The target was a glyoxalase from Actinomycetes.

Target sequence: MSLHFEVVITCFLRDDTPDTVLNAVRWHLGLIADRPAGLDADEHMCPMLLPDPDSRLPGGDVASLRRQSRDRAAGAEFGWGLLSRNYWLDDEMGELATILDLLAPHVEEPGYGGFFREEFDGKPTVLTFRNGTRGATN

Starting minibinder: MKKKFKENKKMFKKSKKMMRLVFKFLSDIENEEIRKAFQALMVKLFLASDEERNELLEEFEDYLYDKGHEEEFDEFIEILEEAEEEAEEEQ

Backbone model:
């Protein structure tokens, strides 16, 4: 049994996020089965955010992307709410950077973007989005 | 060959490692429509229950056999078996 991580990604993508990006996220989440046209197969070899039915995380894995109304001072009425929670092997953590790079240019607000932590005992590493890029703090 | 996979359905391990290996093997399929169909099937199999998985495989096998692509289905089953073996050896 290899070391596993709880990986949580959560953010709002701007309402005007291109359909190509939204479909790539949907595909990674398993919300659509067909690989979207134009998605680079070397960089995005397989869906990376599929909810594992056999997840050992409390409450299991989550895969959700939905358009939501927003009540914000900035004036945006809608955004794309993303929540994924995944049970990952540690040798798959490189794929996290690929996903975050896909999302970062489209994140509506800088700030908290989720976390990852070693299975049950690890100190969480917080994910952040800033100025169209991603970062991490522990 | 097609009956072997149905008889050993419980040995099919769902994991991100398994998915990566299968997708890697499938990427060598030159026929784009067949490659995409198998990749989409793998997503559905990962998310499915045991009962749904058997139904998906039977329906897809029938589809390919009706289209004259039975060799491609047999090769897919070999890919699944090879990927499962390789994933087990690395654990």
């Amino acid at each position: 049994m290899s070391l596993h991580f709880e990986v949580v990604i959560t953010c709002f993508l701007r309402d005007d996020t291109p359909d190509t990006v939204l479909n790539a996220v949907r595909w990674h989440l398993g919300l659509i089965a067909d690989r979207p046209a134009g998605l680079d197969a070397d960089e995005h070899m397989c869906p990376m955010l599929l909810p594992d039915p056999d997840s050992r995380l409390p409450g299991g894995d989550v895969a959700s992307l939905r358009r939501q109304s927003r009540d914000r001072a900035a004036g945006a009425e809608f955004g794309w709410g993303l929540l994924s929670r995944n049970y990952w092997l540690d040798d798959e953590m490189g794929e996290l950077a690929t996903i975050l790079d896909l999302l970062a240019p489209h994140v509506e607000e800088p700030g908290y973007g989720g976390f990852f932590r070693e299975e049950f005992d690890g100190k969480p590493t917080v994910l952040t989005f800033r100025n169209g890029t991603r970062g991490a703090t522990n | 060959m097609k009956k072997k996979f149905k008889e050993n359905k419980k040995m099919f391990k769902k994991s991100k490692k398994m998915m990566r290996l299968v997708f890697k093997f499938l990427s060598d399929i030159e026929n784009e429509e067949i490659r995409k169909a198998f990749q989409a099937l793998m997503v559905k199999l990962f998310l499915a229950s045991d009962e749904e998985r058997n139904e998906l495989l039977e329906e897809f096998e029938d589809y390919l056999y009706d289209k004259g692509h039975e060799e491609e289905f047999d090769e897919f089953i070999e890919i699944l078996e090879e990927a499962e073996e390789e994933a087990e050896e690395e654990q």

All structures and binding outcomes described here were computed rather than measured.

The first trial, Q39->W, was predicted to leave the binder far less able to bind the target. Q39, on the binder's second helix, had only grazed target R35. With tryptophan there, the complex could not be modelled reliably, so there were no new contacts to inspect. The bulky ring may have been hard to accommodate. The starting sequence remained the working design.

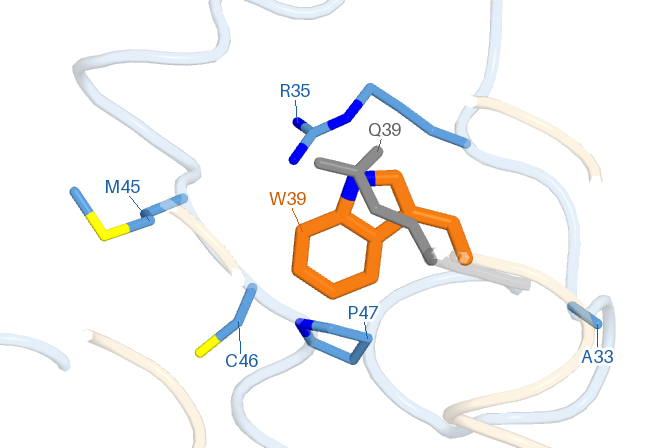
Q39->W overlaid on the earlier pose near target A33, R35 and P47, with the old side chain gray, the new one orange and target residues blue. Each close-up shows one of several predicted models, with close polar atoms joined by dashes; only those that persist from model to model count as bonds in the text.

When K16->R went into the binder's first helix, predicted affinity rose. The lysine had hydrogen-bonded to the backbone of target M48 and rested against M48, W88 and E92. Arginine kept the hydrogen bond and the contacts with M48 and W88, and traded the E92 contact for a salt bridge with target E95. Its broad, charged tip was probably better at reaching backbone and an acidic side chain together. The mutation joined the working design.

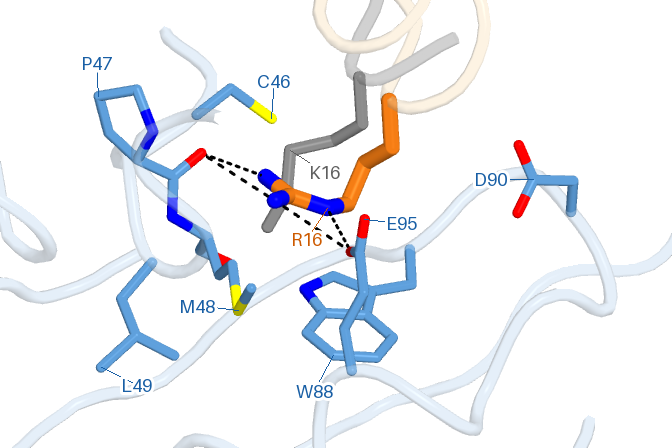
K16->R beside target M48, W88 and E95.

Modelled binding after K14->A/R20->E/L47->F was greatly reduced. Binder K14 had lain against target P53, and binder L47 against target G30 and P51, while binder R20 had touched target C46 and paired with E95. The variant had no dependable placement. Glutamate at position 20 could have repelled target E95, but the effects of the three mutations could not be separated.

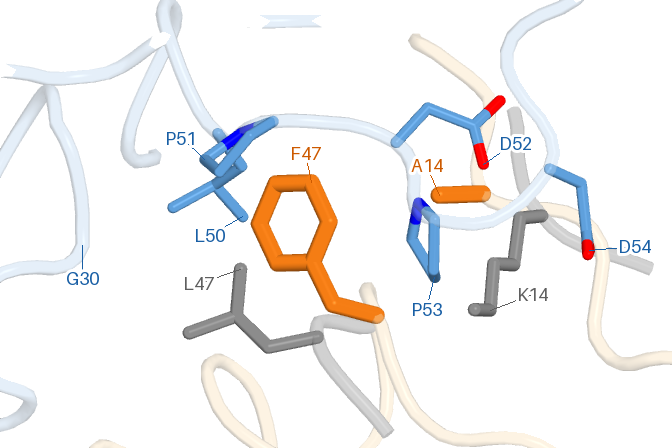
L47->F and K14->A overlaid on the earlier pose, with target G30, P51 and P53.

R16->A was expected to strongly disfavor complex formation. Alanine's methyl group could not replace the arginine's hydrogen bond to target M48 or its salt bridge to E95, and offered little surface to W88. No convincing complex emerged. Because this mutation came alone, it suggested that the interface depended heavily on the long side chain at position 16.

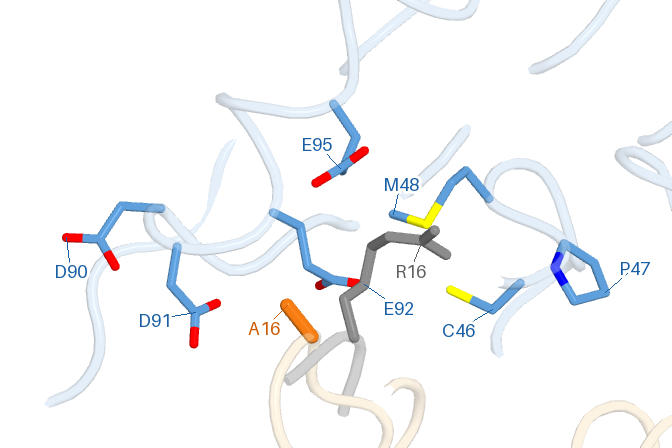
R16->A near target M48, E92 and E95.

The K14->G variant was predicted to be much less able to bind. This binder loop position lost its contact with target P53, and the changes spread: R16 left target W88, and A40 and V43 left target A33. A new hydrogen bond from binder R16 to the backbone of target Y87 did not compensate, nor did binder M19 and V43 meeting target L50. Losing the side chain, perhaps along with glycine's flexibility, seemed to have shifted how the binder sat.

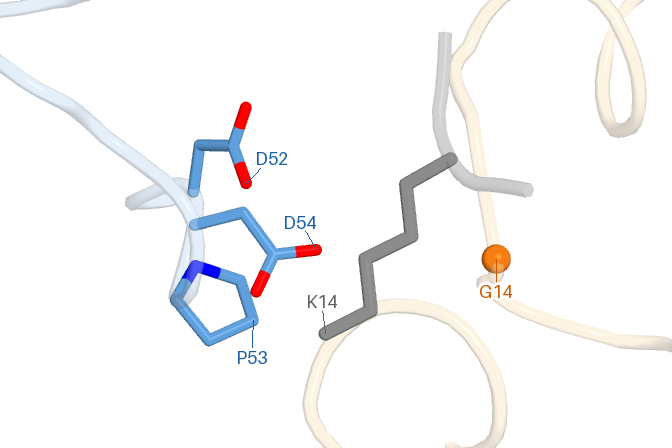
K14->G beside target D52, P53 and D54.

With M19->A in the binder's first helix, computed affinity fell sharply. The methionine had made only glancing contact with target C46 and L50, yet the alanine variant could not be placed with confidence. Such light contacts did not explain the loss, although methionine's bulk may have supported neighboring binder side chains.

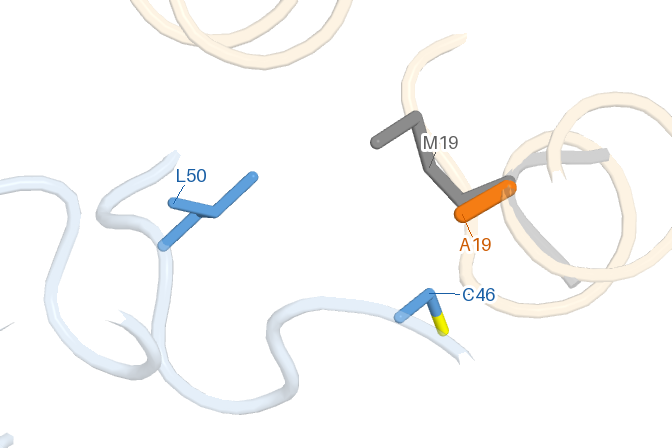
M19->A near target C46 and L50.

Predicted binding after S15->I was much weaker. Neither serine nor isoleucine at this binder loop position touched the target consistently. Elsewhere, binder K17 gained a contact with target L89, and binder K44 lost its contact with target A33. The cause was probably indirect, perhaps a change in loop shape when a small polar residue gave way to a branched hydrophobic one.

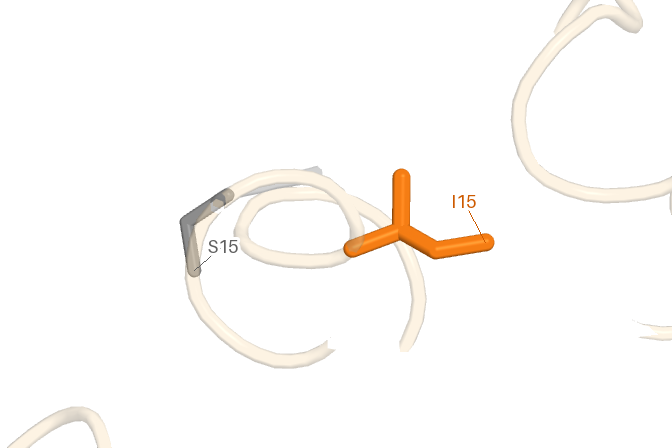
S15->I with the old binder overlaid on the new pose and no target residue close enough to draw.

In the models, K44->L disfavored complex formation. The lysine, on the binder's second helix, had rested on target A33, whereas leucine found no lasting partner. Binder K14 gained salt bridges with target D52 and D54, but binder L47 lost target G30, and binder D50 came close to the similarly charged target D54. The lost packing and this repulsion may have outweighed the new charge pairs.

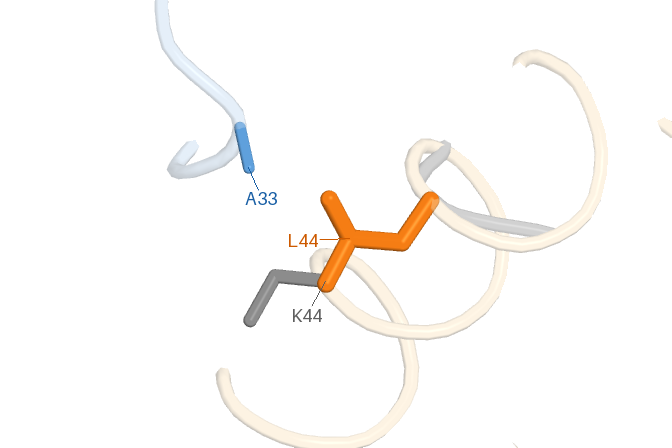
K44->L beside target A33.

The K44->V variant was also predicted to bind less well than the working design. Valine likewise failed to hold target A33, and this time binder A40 and V43 lost it too, while binder L47 again left target G30. Binder K14 again paired with target D52 and D54, and the backbone of binder R16 hydrogen-bonded to target E92. Together, the two trials suggested that lysine's reach served this position better than a shorter, branched hydrocarbon.

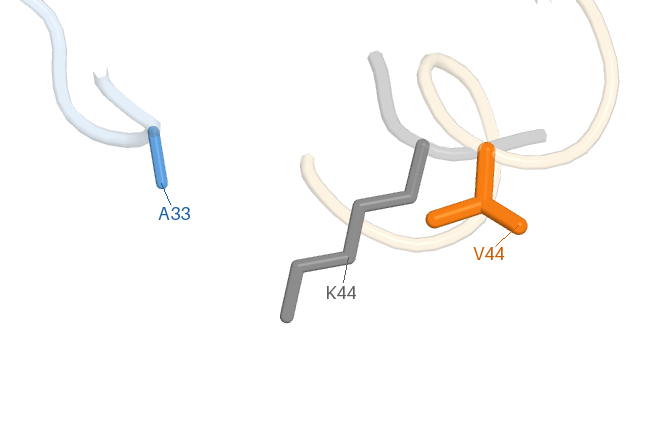
K44->V beside target A33.

When K14->W/R20->Y/F23->V was introduced, predicted affinity dropped steeply, and no trustworthy complex was obtained. Binder F23 had covered target M45, C46 and P47, a largely nonpolar stretch of loop that valine would struggle to span. Tyrosine could not keep the salt bridge from binder R20 to target E95, and tryptophan replaced the lysine beside target P53. Any of these changes could have contributed.

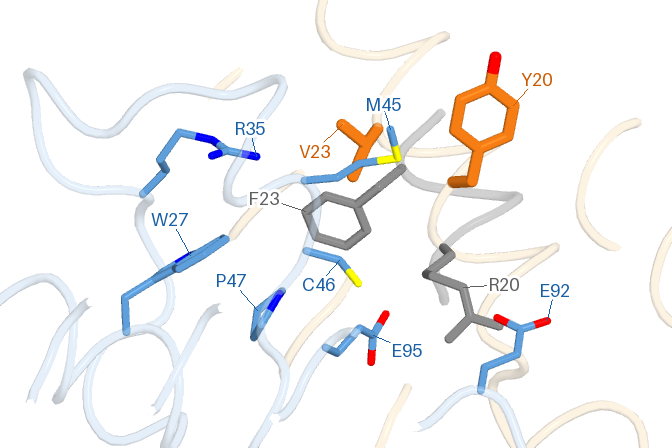
R20->Y and F23->V overlaid on the earlier pose, with target M45, C46, P47 and E95.

Computed binding after R16->A/R20->H/L47->E was severely reduced, again without a reliable structure. Both binder arginines that had paired with target E95 were gone, and a charged residue replaced the leucine against target G30 and P51. Since R16->A had been very damaging alone, this trial revealed little about the other two mutations.

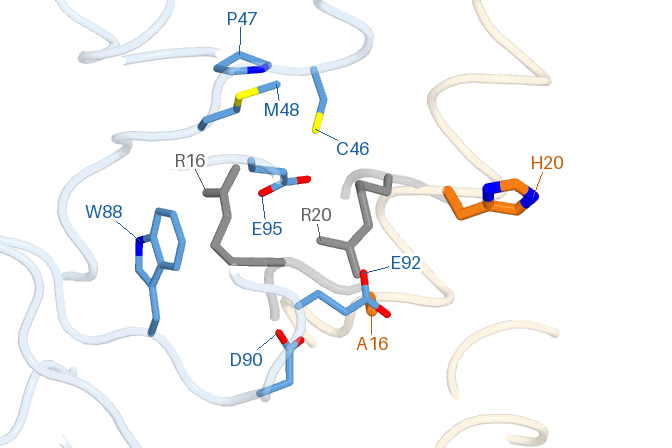
R16->A and R20->H overlaid on the earlier pose, with target C46, M48, W88 and E95.

K17->A/Q39->E/L47->I was predicted to favor complex formation. Where binder Q39 had merely brushed target R35, glutamate formed a salt bridge. Isoleucine kept leucine's contacts with target G30 and P51, and alanine, like the lysine before it, scarcely reached target E92. Binder V43 lost its contact with target P47. The new charge pair was the most plausible source of the gain, as glutamate adds a negative charge with little change in size, but it was never tested alone. All three mutations joined R16 in the working design.

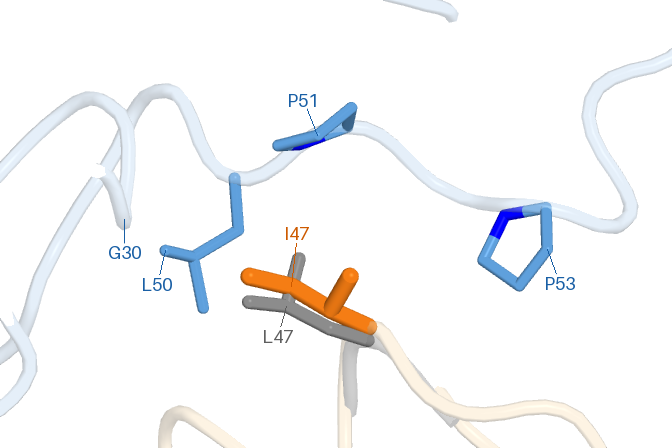
L47->I near target G30, L50, P51 and P53.

The A48->F variant was expected to be less able to bind the target. Alanine, in a binder loop, had just skimmed target P53, and the much larger phenylalanine made no consistent contact. The added hydrophobic surface found no partner, though the contacts left the reason for the decline unclear.

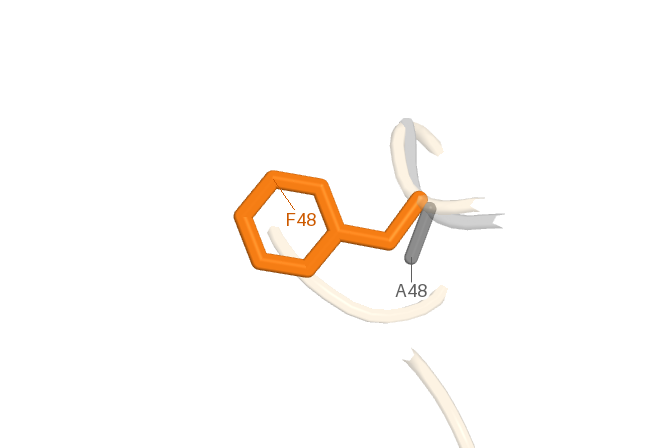
A48->F with the old binder overlaid on the new pose and no target residue near enough to show.

With K14->E/R20->H/F23->Y in the binder, modelled affinity fell a long way. In the current working design, K14 formed salt bridges with target D52 and D54; glutamate lost these and only grazed target L89. Histidine touched target M45 and C46 but replaced the salt bridge to E95 with a hydrogen bond, while tyrosine kept phenylalanine's partners. Binder R16 swapped a hydrogen bond to the target's L50 backbone for one to P47 and left W88. Binder A40 left target A33, and binder M19 settled on target C46. Poorer charge matching at positions 14 and 20 seemed the likeliest cause, though neither mutation was isolated.

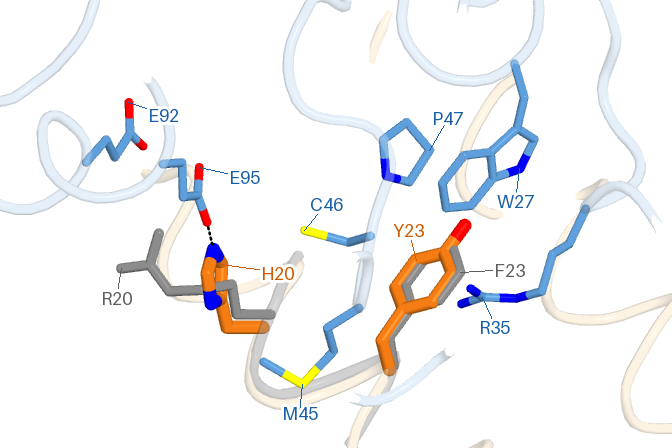
F23->Y and R20->H near target M45, C46, P47 and E95.

Predicted binding after R16->V/E39->W/I47->L was far weaker, and the binder's placement was uncertain. In the working design, R16 hydrogen-bonded to the backbones of target M48 and L50, lay against W88, and held E92 through packing, a salt bridge and a backbone hydrogen bond. Valine lacked both its reach and its charge. Tryptophan at position 39, already harmful alone, removed the partner of target R35. Leucine at position 47 had been tolerated earlier, making it the least likely cause.

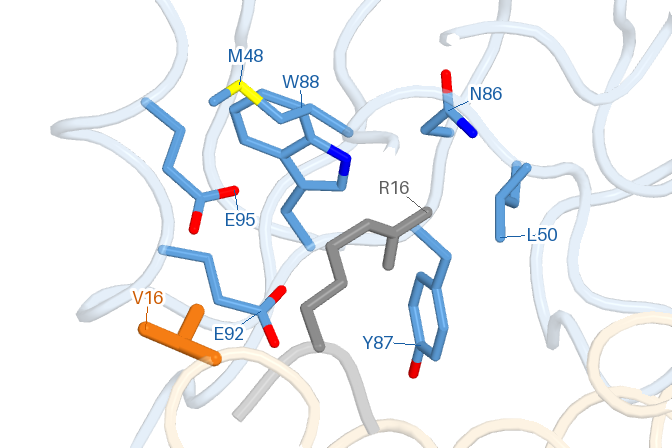
R16->V overlaid on the earlier pose, with target M48, L50, W88 and E92.

R16->L was computed to disfavor complex formation. Leucine nestled against target M48, W88, E92 and E95 and kept the backbone hydrogen bond to E92, but lost arginine's salt bridge and its hydrogen bonds to M48 and L50. Binder M19 gained contact with target C46 as binder R20 lost it. Comparison with alanine suggested that hydrophobic bulk could keep the binder seated, while arginine's polar tip added to the predicted affinity.

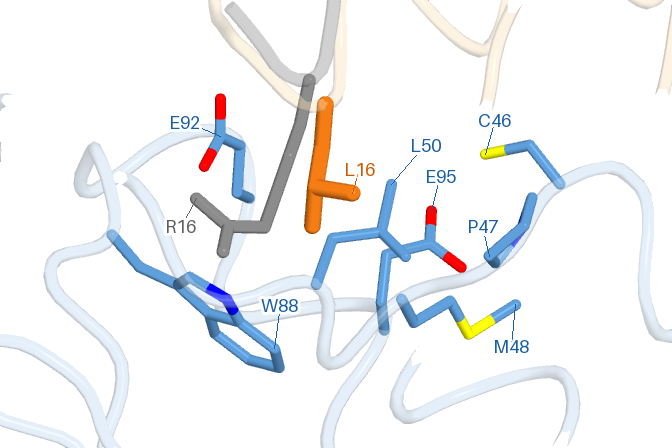
R16->L among target M48, L50, W88, E92 and E95.

The R16->K/R20->Y/F23->Q variant was predicted to be far less able to bind, and yielded no credible arrangement. Lysine at position 16 had supported a complex in the starting design, though less well than arginine. The larger loss here may therefore have involved removing the charge facing target E95, or replacing the ring against target M45, C46 and P47 with a polar amide.

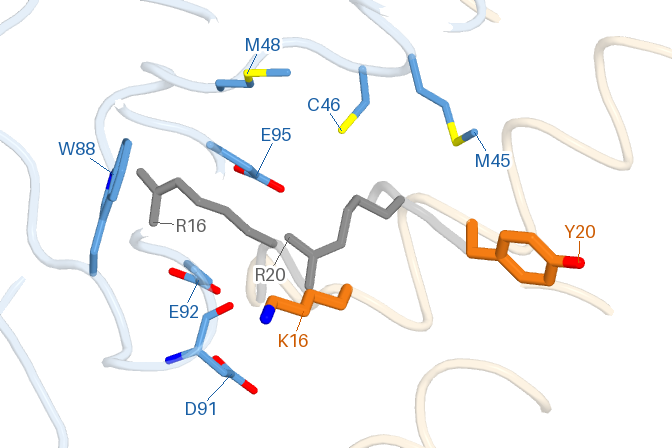
R16->K and R20->Y overlaid on the earlier pose, with target C46, M48, W88, E92 and E95.

The best design overall carried K16->R/K17->A/Q39->E/L47->I. It was predicted to bind far better than the starting sequence, with a confidently modelled interface.

Final sequence: MKKKFKENKKMFKKSRAMMRLVFKFLSDIENEEIRKAFEALMVKLFIASDEERNELLEEFEDYLYDKGHEEEFDEFIEILEEAEEEAEEEQ

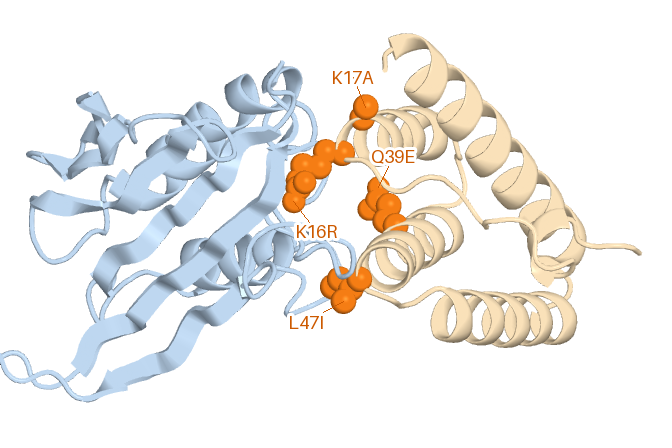
The whole final complex, with the target pale blue, the binder pale orange and side chains that differ from the start as orange spheres.

For this target, the predictions favored matched charges around close nonpolar packing. Binder position 16 did best with arginine, which reached the backbones of target M48 and L50 as well as W88 and E92. Binder K14 supplied a positive charge for target D52 and D54, and binder R20 one for target E95, while binder E39 supplied a negative charge for target R35. The aromatic binder F23 covered target M45 through P47. On the binder's second helix, A40, V43 and the long K44 gathered around target A33, F46 met target L50 and D52, and the aliphatic I47 met target G30 and P51. Support for R20, F23, E39 and I47 came only from contacts and combined mutations, and A40, V43 and F46 were never varied.

The predictions argued against shrinking or neutralizing binder positions 14 and 16, placing tryptophan at 39, or using shorter branched residues at 44. They also favored keeping binder S15, M19 and A48, where the replacements tried lowered predicted binding even though the original residues had little or no contact with the target.